# Mutating a minibinder against an actinomycete epimerase/dehydratase

The starting design was a 70-residue minibinder directed at an NAD-dependent epimerase/dehydratase domain-containing protein from Actinomycetes. All structures and binding effects described here were predicted by computation, and none was measured.

Target sequence: MRAIVRNPDAHPLVRELGAEPVTGDVLDRDGLLRALDGTAADAVVHEATALRDAKVQRRIPADDPTGLLRTVGTANLLAAAELVGAGRFVTQSLILGYGYRDHGDRPLTERDPFGVYTGGVADEVVRATVAGEQQVFDAPVDGIALRYGLFYGPGAFSDLFADMMRKHSPVGPLGAGGVNSWLHVEDAAAATVAALERGVAGRAYNLADDTPITWREFFAEVARSQGTPRPIRLPAWMIKLAVPYIGALMVDTSMRISSALAHEELGWRPRYASVAQGLAAR

Starting binder sequence: DELEAVKKIFAYYQQRYQLLFFLEYFKAIIKKFFDDDDLLDFLKDLEDKLKDDNGGNDDDFDVNILVDRR

The predicted pose of the binder on its target:
């Protein structure tokens, strides 16, 4: 197994995790293809995300680095898949590709419209996610998209927010916030493997636990499970004034998703059915 | 086995991306409303630790996996 990393300083870590590192930049098509020449593989997993030169902006721009990895990066990795003879392509997607709005109380399925735009500050995230999925589905590969819920668990959001709460940092909105669909990081990793083994070509899979909760409930569970002070929260207007994207994510978006298709076709279930269960298990 | 390595790489890189992404946003909130240099230094120290764990010198988490399942 090989892992493509842009920075060769990551090679020792990649080997420790059990892969052979390859230096390459998925935004540099010719460089990527040269680095992989003579390589053979059965599948590609596209999990790349970018923090390079990431900046907090009021509206997510068309040249957002993560958006470029979802669009240009996907196109270049599909060319790499052809070069190495990979017949399966599993791409990262996300449930936020359904759109940054209140989707109501009925759980979304993969049959519901994906790529719903609001005219809001996060529409470019939605556009890039849709474009990434569509490229994979249109390519001559067994293409699979994994629409992950928001990650929590050891070393993830729950640990970050616990540390912030201990330092009396604000963590989220004063009201309940939107309802979100969560996913324990170990369950997300297991679903990725399940898709490699059992994914049906041309499918998108919703991946979340069984228990959507609000951002307020999430922060309360973090505080309870880790014995932190009560979360400090801000009025929604303060969040929207400082960082409109967090307002779109935590306040304006409510999303309950169903993972029934992943259960049926991947034989995958969340080990942790709720944030409360996942945080209690440690 | 190769599939265990897929899980480890996924968990390592996806977790850290998500954390670093949100740290930038919360630093912006703190700067705008609280002017609390101790809290900003704390968030910066968390960010630096997460970047150091990524092999030292680069704030990129660009990872893609080629799998041979034979």
């Amino acid at each position: 197994m090989r892992a493509i990393v842009r920075n060769p300083d990551a090679h020792p870590l990649v080997r420790e995790l059990g892969a052979e590192p390859v230096t390459g930049d998925v935004l540099d098509r010719d460089g990527l293809l040269r680095a992989l020449d003579g390589t053979a593989a059965d599948a590609v997993v596209h999990e790349a995300t970018a923090l390079r030169d990431a900046k907090v902006q009021r509206r997510i721009p068309a040249d957002d680095p993560t958006g470029l990895l979802r669009t240009v990066g996907t196109a270049n990795l599909l060319a790499a898949a052809e070069l190495v003879g990979a017949g399966r392509f599993v791409t990262q997607s996300l449930i936020l590709g359904y759109g940054y709005r209140d989707h109501g109380d009925r759980p979304l399925t993969e049959r519901d419209p994906f790529g719903v735009y609001t005219g809001g500050v996060a529409d470019e995230v939605v556009r890039a996610t849709v474009a990434g999925e569509q490229q994979v589905f249109d390519a001559p590969v067994d293409g699979i998209a994994l629409r992950y819920g928001l990650f929590y668990g050891p070393g993830a959001f729950s640990d970050l927010f616990a540390d912030m709460m201990r330092k009396h940092s604000p963590v989220g909105p004063l009201g309940a916030g939107g309802v979100n669909s969560w996913l324990h990081v170990e369950d997300a990793a297991a679903a990725t493997v399940a898709a490699l083994e059992r994914g049906v070509a041309g499918r998108a899979y919703n991946l979340a636990d069984d228990t959507p909760i609000t951002w307020r409930e999430f922060f309360a569970e973090v505080a309870r499970s880790q014995g932190t002070p009560r979360p400090i929260r801000l009025p929604a207007w303060m969040i929207k004034l400082a960082v409109p994207y967090i307002g779109a994510l935590m306040v304006d978006t409510s999303m309950r998703i169903s993972s029934a298709l992943a259960h049926e076709e991947l034989g995958w279930r969340p080990r942790y059915a709720s944030v409360a269960q996942g945080l209690a298990a440690r | 086995d190769e599939l265990e390595a897929v899980k480890k790489i996924f968990a390592y890189y996806q977790q850290r991306y998500q954390l670093l992404f949100f740290l930038e946003y919360f630093k912006a909130i703190i700067k705008k409303f609280f002017d609390d240099d101790d809290l900003l230094d704390f968030l910066k120290d968390l960010e630096d630790k997460l970047k150091d764990d990524n092999g030292g010198n680069d704030d990129d988490f660009d990872v893609n996996i080629l799998v041979d399942r034979r």

The binder laid its long first helix across a largely nonpolar surface, from target M1 and V193, past F151 and F157, to M238 and L241. Its second helix touched target D163, K167 and S169. Binder residues 64–67 formed a strand that paired through backbone hydrogen bonds with target R2, I4, D42, A43 and V45. Each round mutated the running best, initially this design.

## 1. I9→P

Binder I9, in the first helix, packed against target L17. The I9→P variant was predicted to be less able to bind and was set aside. Proline only grazed L17, and binder E2 and L3 lost packing against target M1 and E197. Proline lacks the amide hydrogen that a helical backbone needs, so it may have disturbed this end of the helix.

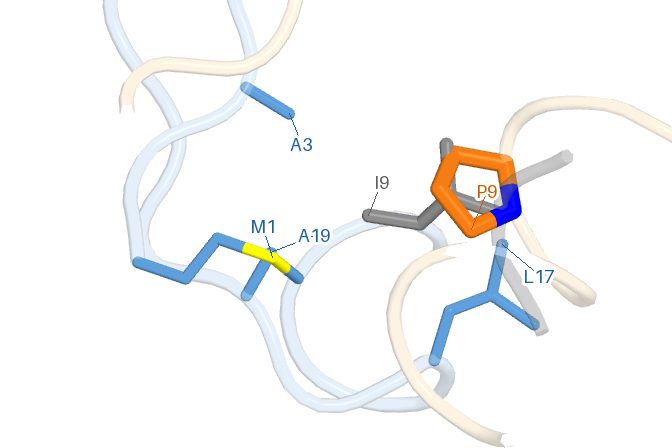
I9→P beside target M1, A3, L17 and A19, with the old side chain gray, the new one orange and target residues blue. Here and below, any dashes link polar atoms that lie close in one sampled model; the text follows the consensus of the predictions, so the two can differ.

## 2. Y12→H, D62→S and V67→L

Binder Y12 rested on target L13 and L17, loop residue D62 formed a salt bridge with target R52 while lying near D25, and strand residue V67 packed against target L196. With Y12→H, D62→S and V67→L, the modelled binder was about as tight as the running best, which stood. Histidine kept the tyrosine's partners, serine touched target A48, and leucine added target M1 and A43 while preserving strand pairing. Losing the salt bridge may have been offset by removing the repulsion from D25.

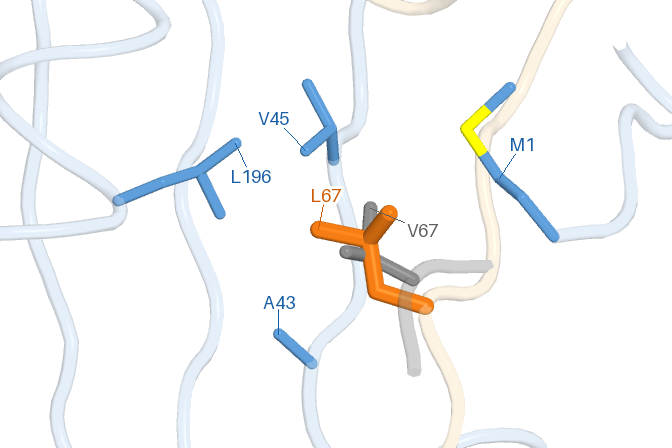
V67→L with target M1, A43, V45 and L196.

## 3. L3→I, Y17→Q and F42→I

In the first helix, L3 touched target V193 and E197, while Y17 packed on target T49, A50 and L51 and hydrogen-bonded to T66. Second-helix F42 met target D163 and K167. Together, L3→I, Y17→Q and F42→I left predicted binding essentially as it was and were not retained. The new residues kept only V193, T49 and K167, respectively. Either the lost contacts mattered little, or new packing by binder F21 and F22 compensated.

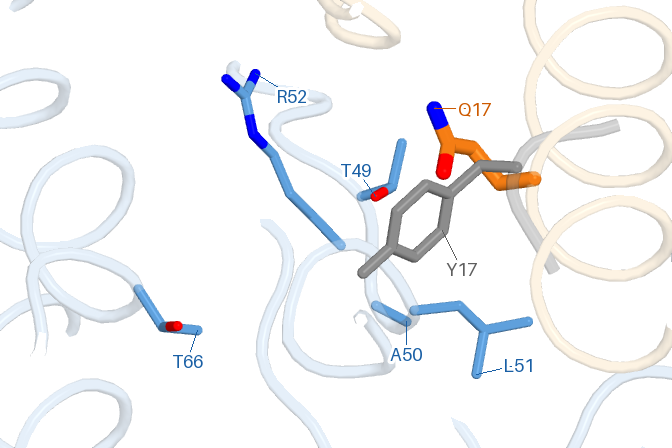
Y17→Q with target T49, A50, L51, R52 and T66.

## 4. E2→R and I9→Q

Binder E2 packed against target M1 and hydrogen-bonded to its backbone, and I9 lay on target L17. The design carrying E2→R and I9→Q was expected to bind more loosely and was dropped. Arginine found no stable partner, and glutamine merely brushed target A3, L17 and A19. The start of the helix probably lost some of its hold, although neither mutation could be blamed alone.

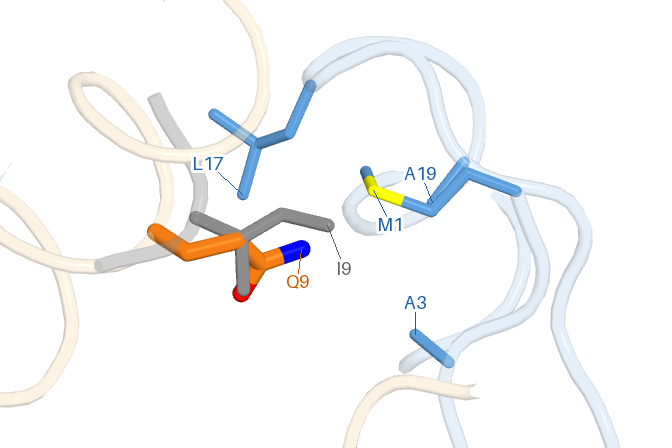
I9→Q with target M1, A3, L17 and A19.

## 5. F26→E

Binder F26, late in the first helix, sat among target F161, M164, V171 and M250. The F26→E variant was predicted to be about as able to bind, and the running best was unchanged. Glutamate gave up that hydrophobic cluster for a hydrogen bond to target S169. Such an exchange would usually be costly, and the contacts did not clearly explain the tolerance.

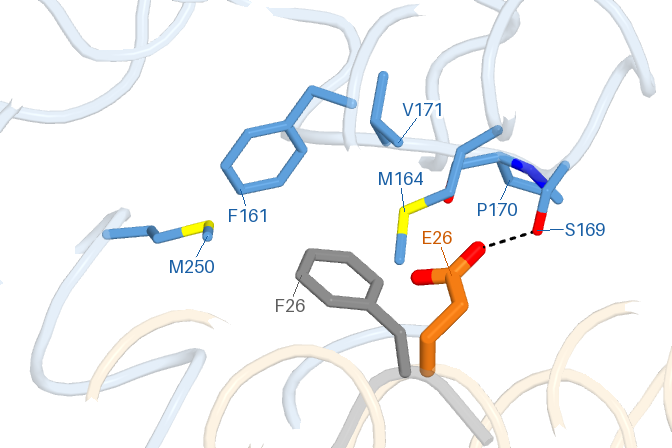
F26→E with target F161, M164, S169, P170, V171 and M250.

## 6. L3→A

Near the binder's amino terminus, L3 packed against target V193 and E197. L3→A gave a modelled binder roughly as tight as the running best and was not adopted. Alanine still reached V193, as isoleucine had, suggesting that a small nonpolar group sufficed and that contact with E197 contributed little.

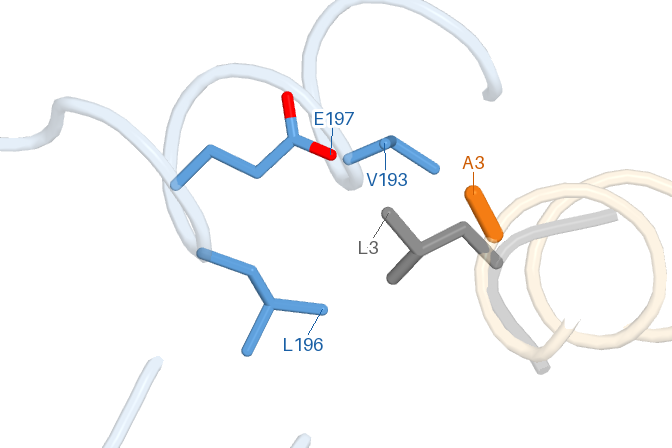
L3→A with target V193, L196 and E197.

## 7. R70→Q

The binder's terminal R70 hydrogen-bonded through its backbone to target D42. R70→Q left computed binding about the same and was not kept. Glutamine made only marginal contact with D42, so this terminal bond was probably dispensable.

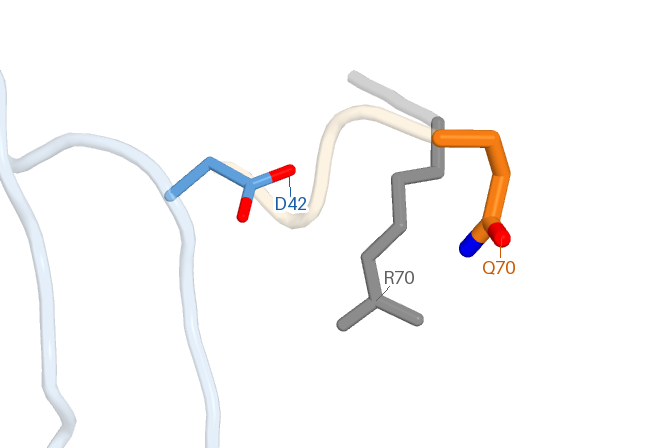
R70→Q with target D42.

## 8. L19→Y

Midway along the first helix, L19 packed against target A156, F157 and L160. With L19→Y, the binder was predicted to bind more tightly and became the running best. Tyrosine kept A156 and L160 but lost F157. Further along, binder F21 gained target I246, while binder Y25 exchanged target V56 and Y245 for F161 and a hydrogen bond to the V171 backbone. The ring may have helped by reseating the helix, since its own contacts offered no evident advantage.

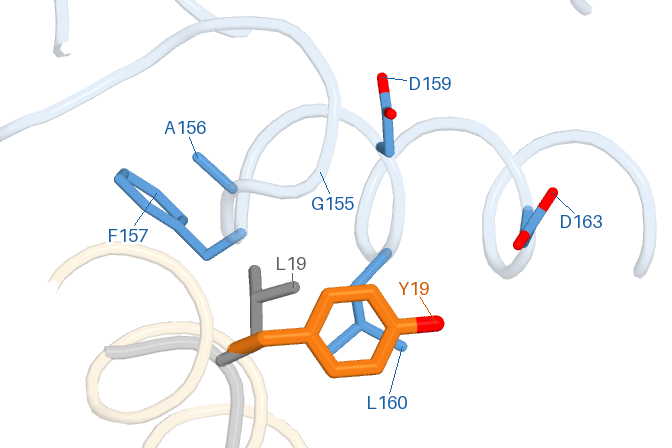
L19→Y with target G155, A156, F157, D159, L160 and D163.

## 9. L46→N and D62→I

Second-helix L46 grazed target L160 and D163, and D62 now touched target A48 while remaining near the like-charged D25. The variant with L46→N and D62→I was predicted to be about equally able to bind and was not carried forward. Asparagine had no persistent contact, while isoleucine packed against target A48 and L69. As with serine earlier, the result suggested that position 62 did not need a charge.

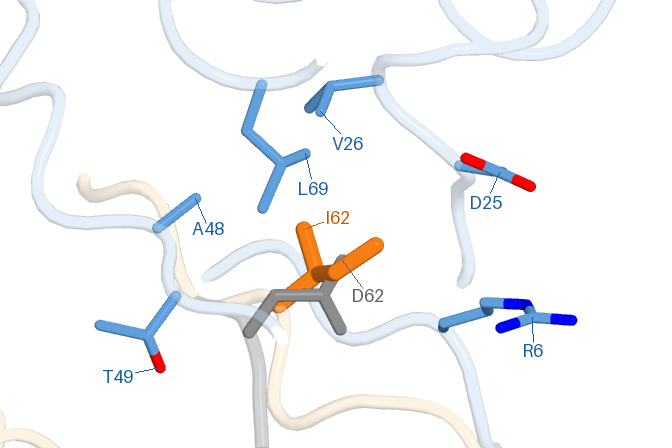
D62→I with target R6, D25, V26, A48, T49 and L69.

## 10. A5→K, I9→T and Y17→R

In the first helix, A5 touched target M1 and G18, I9 touched target L17, and Y17 lay along target T49–L51, hydrogen-bonded to T66. Combining A5→K, I9→T and Y17→R gave a tighter modelled binder, which replaced the running best. Lysine kept G18, threonine packed against M1, and arginine hydrogen-bonded to T49 and lay against target R52 despite their like charges. Unlike proline or glutamine, threonine shares isoleucine's branching near the backbone, which may have suited position 9. The gain could not be assigned to any one mutation.

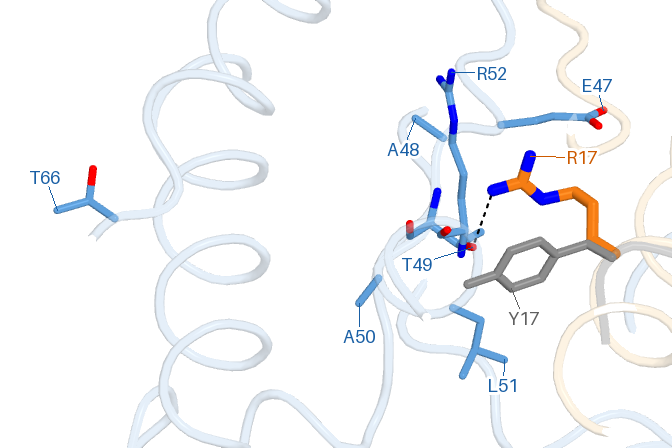
Y17→R with target E47, A48, T49, A50, L51, R52 and T66.

## 11. F26→G, N54→L and D59→G

Binder F26 packed against target L160, F161, M164 and V171. N54, in the second helix, brushed target A10 and L13, and loop residue D59 formed a salt bridge with target R6. F26→G, N54→L and D59→G together greatly weakened predicted binding and were discarded. Positions 26 and 54 lost steady contact, and G59 only skimmed target L51. Because glutamate had been tolerated at 26, loss of the ring alone was an unconvincing explanation. Glycine's poor helix propensity and the missing salt bridge may both have contributed.

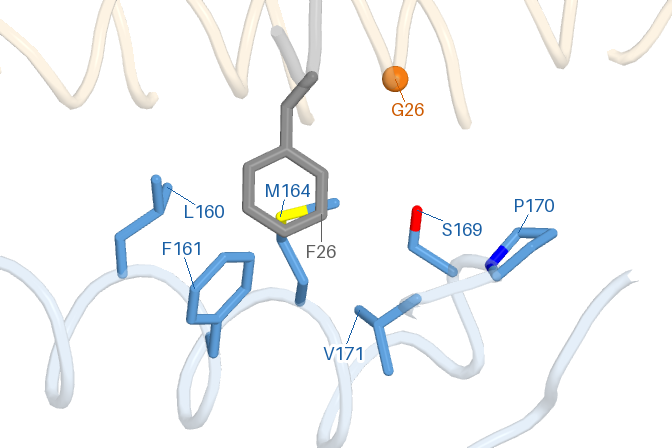
F26→G with target L160, F161, M164, S169, P170 and V171.

## 12. Q15→S and F22→M

In the first helix, Q15 hydrogen-bonded to the backbone of target P154 and touched G155, A156 and V185. F22 packed against target F157, F161, I246 and L249. With Q15→S and F22→M, the design was expected to bind more tightly and became the running best. Serine retained G155 and A156, while methionine exchanged L249 for target L160 and M250. Binder Q18 gained a hydrogen bond to the F157 backbone, and binder Y19 reached target D159. A smaller residue and a more flexible one may jointly have let the helix fit more closely.

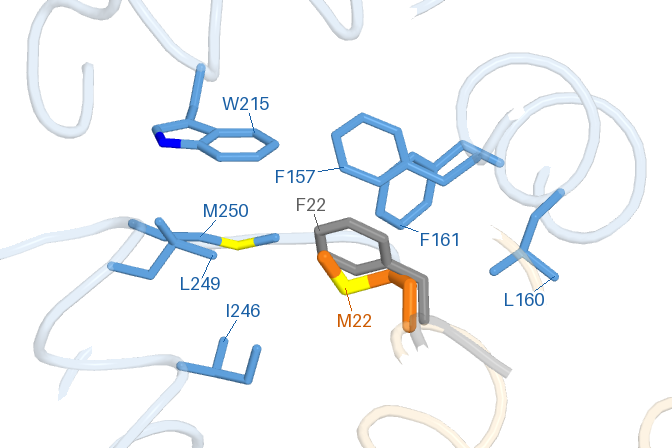
F22→M with target F157, L160, F161, W215, I246, L249 and M250.

## 13. F21→Q, G55→A and D60→E

First-helix F21 packed against target L51 and R52. In the loop, G55 grazed target D9 and L13, and D60 formed a salt bridge with target R52. The variant combining F21→Q, G55→A and D60→E was predicted to be far less able to bind and was rejected. Glutamine touched target A54 instead, alanine brushed D9, and glutamate moved its salt bridge to target R6 while packing on L51 and R52. Even distant binder E2 lost target M1, suggesting a shift in pose whose cause was not isolated.

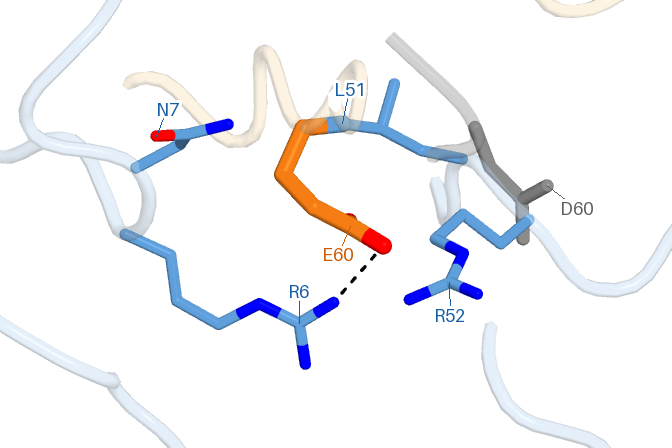
D60→E with target R6, N7, L51 and R52, the old binder being superimposed on the new pose.

## 14. Y19→K

Binder Y19 now packed against target A156, D159 and L160 and hydrogen-bonded to D163. Y19→K produced a much looser modelled binder, so tyrosine stayed. Lysine kept A156 and L160 and hydrogen-bonded to the target G155 backbone, but formed no salt bridge with either aspartate. The site probably preferred nonpolar bulk, which leucine and tyrosine both supplied, to a flexible charged chain.

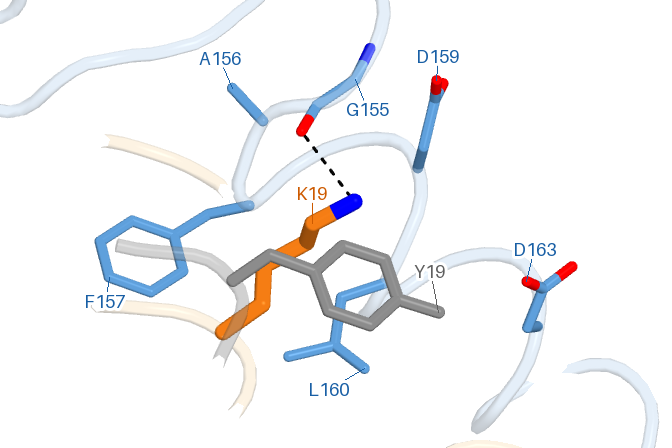
Y19→K with target G155, A156, F157, D159, L160 and D163.

## The final design and the target's preferences

The best design, from round 12, carried A5→K, I9→T, Q15→S, Y17→R, L19→Y and F22→M. It was predicted to bind far better than the starting design, with a confidently modelled interface.

Final binder sequence: DELEKVKKTFAYYQSRRQYLFMLEYFKAIIKKFFDDDDLLDFLKDLEDKLKDDNGGNDDDFDVNILVDRR

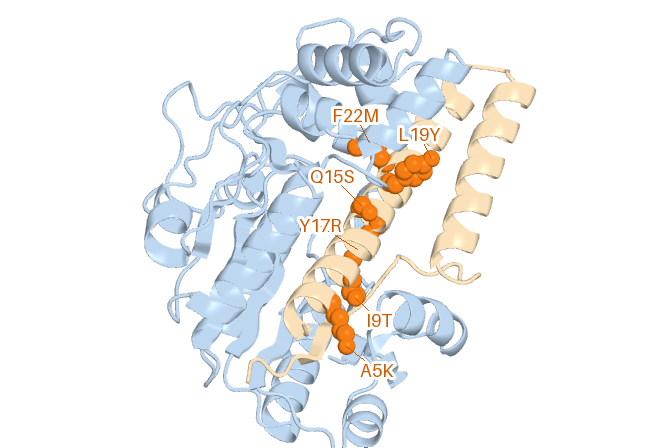
The whole final complex, with the target pale blue, the binder pale orange and the side chains that differ from the start as orange spheres.

The predictions favored a long helix presenting nonpolar side chains to the target, together with a paired strand at binder positions 64–67. The clearest preference was at binder position 19, where tyrosine covered target A156 and L160 and could hydrogen-bond to D163. Small S15 beside target G155 and flexible, hydrophobic M22 against F157, F161 and M250 were favored as a pair, and K5, T9 and R17 as a group. Binder F10 and F33 supplied aromatic packing, and Q14 and Q18 supplied hydrogen bonds, although none of these was varied.

Binder positions 3, 12, 42, 46, 62 and 70 tolerated the substitutions tried. The predictions argued against proline at 9 and lysine at 19. Less specifically, they disfavored the combinations that disturbed E2 and I9, put glycine at 26 and 59, or altered F21, G55 and D60, leaving aromatic F21 and aspartates at 59 and 60 as the cautious choices near target R6 and R52.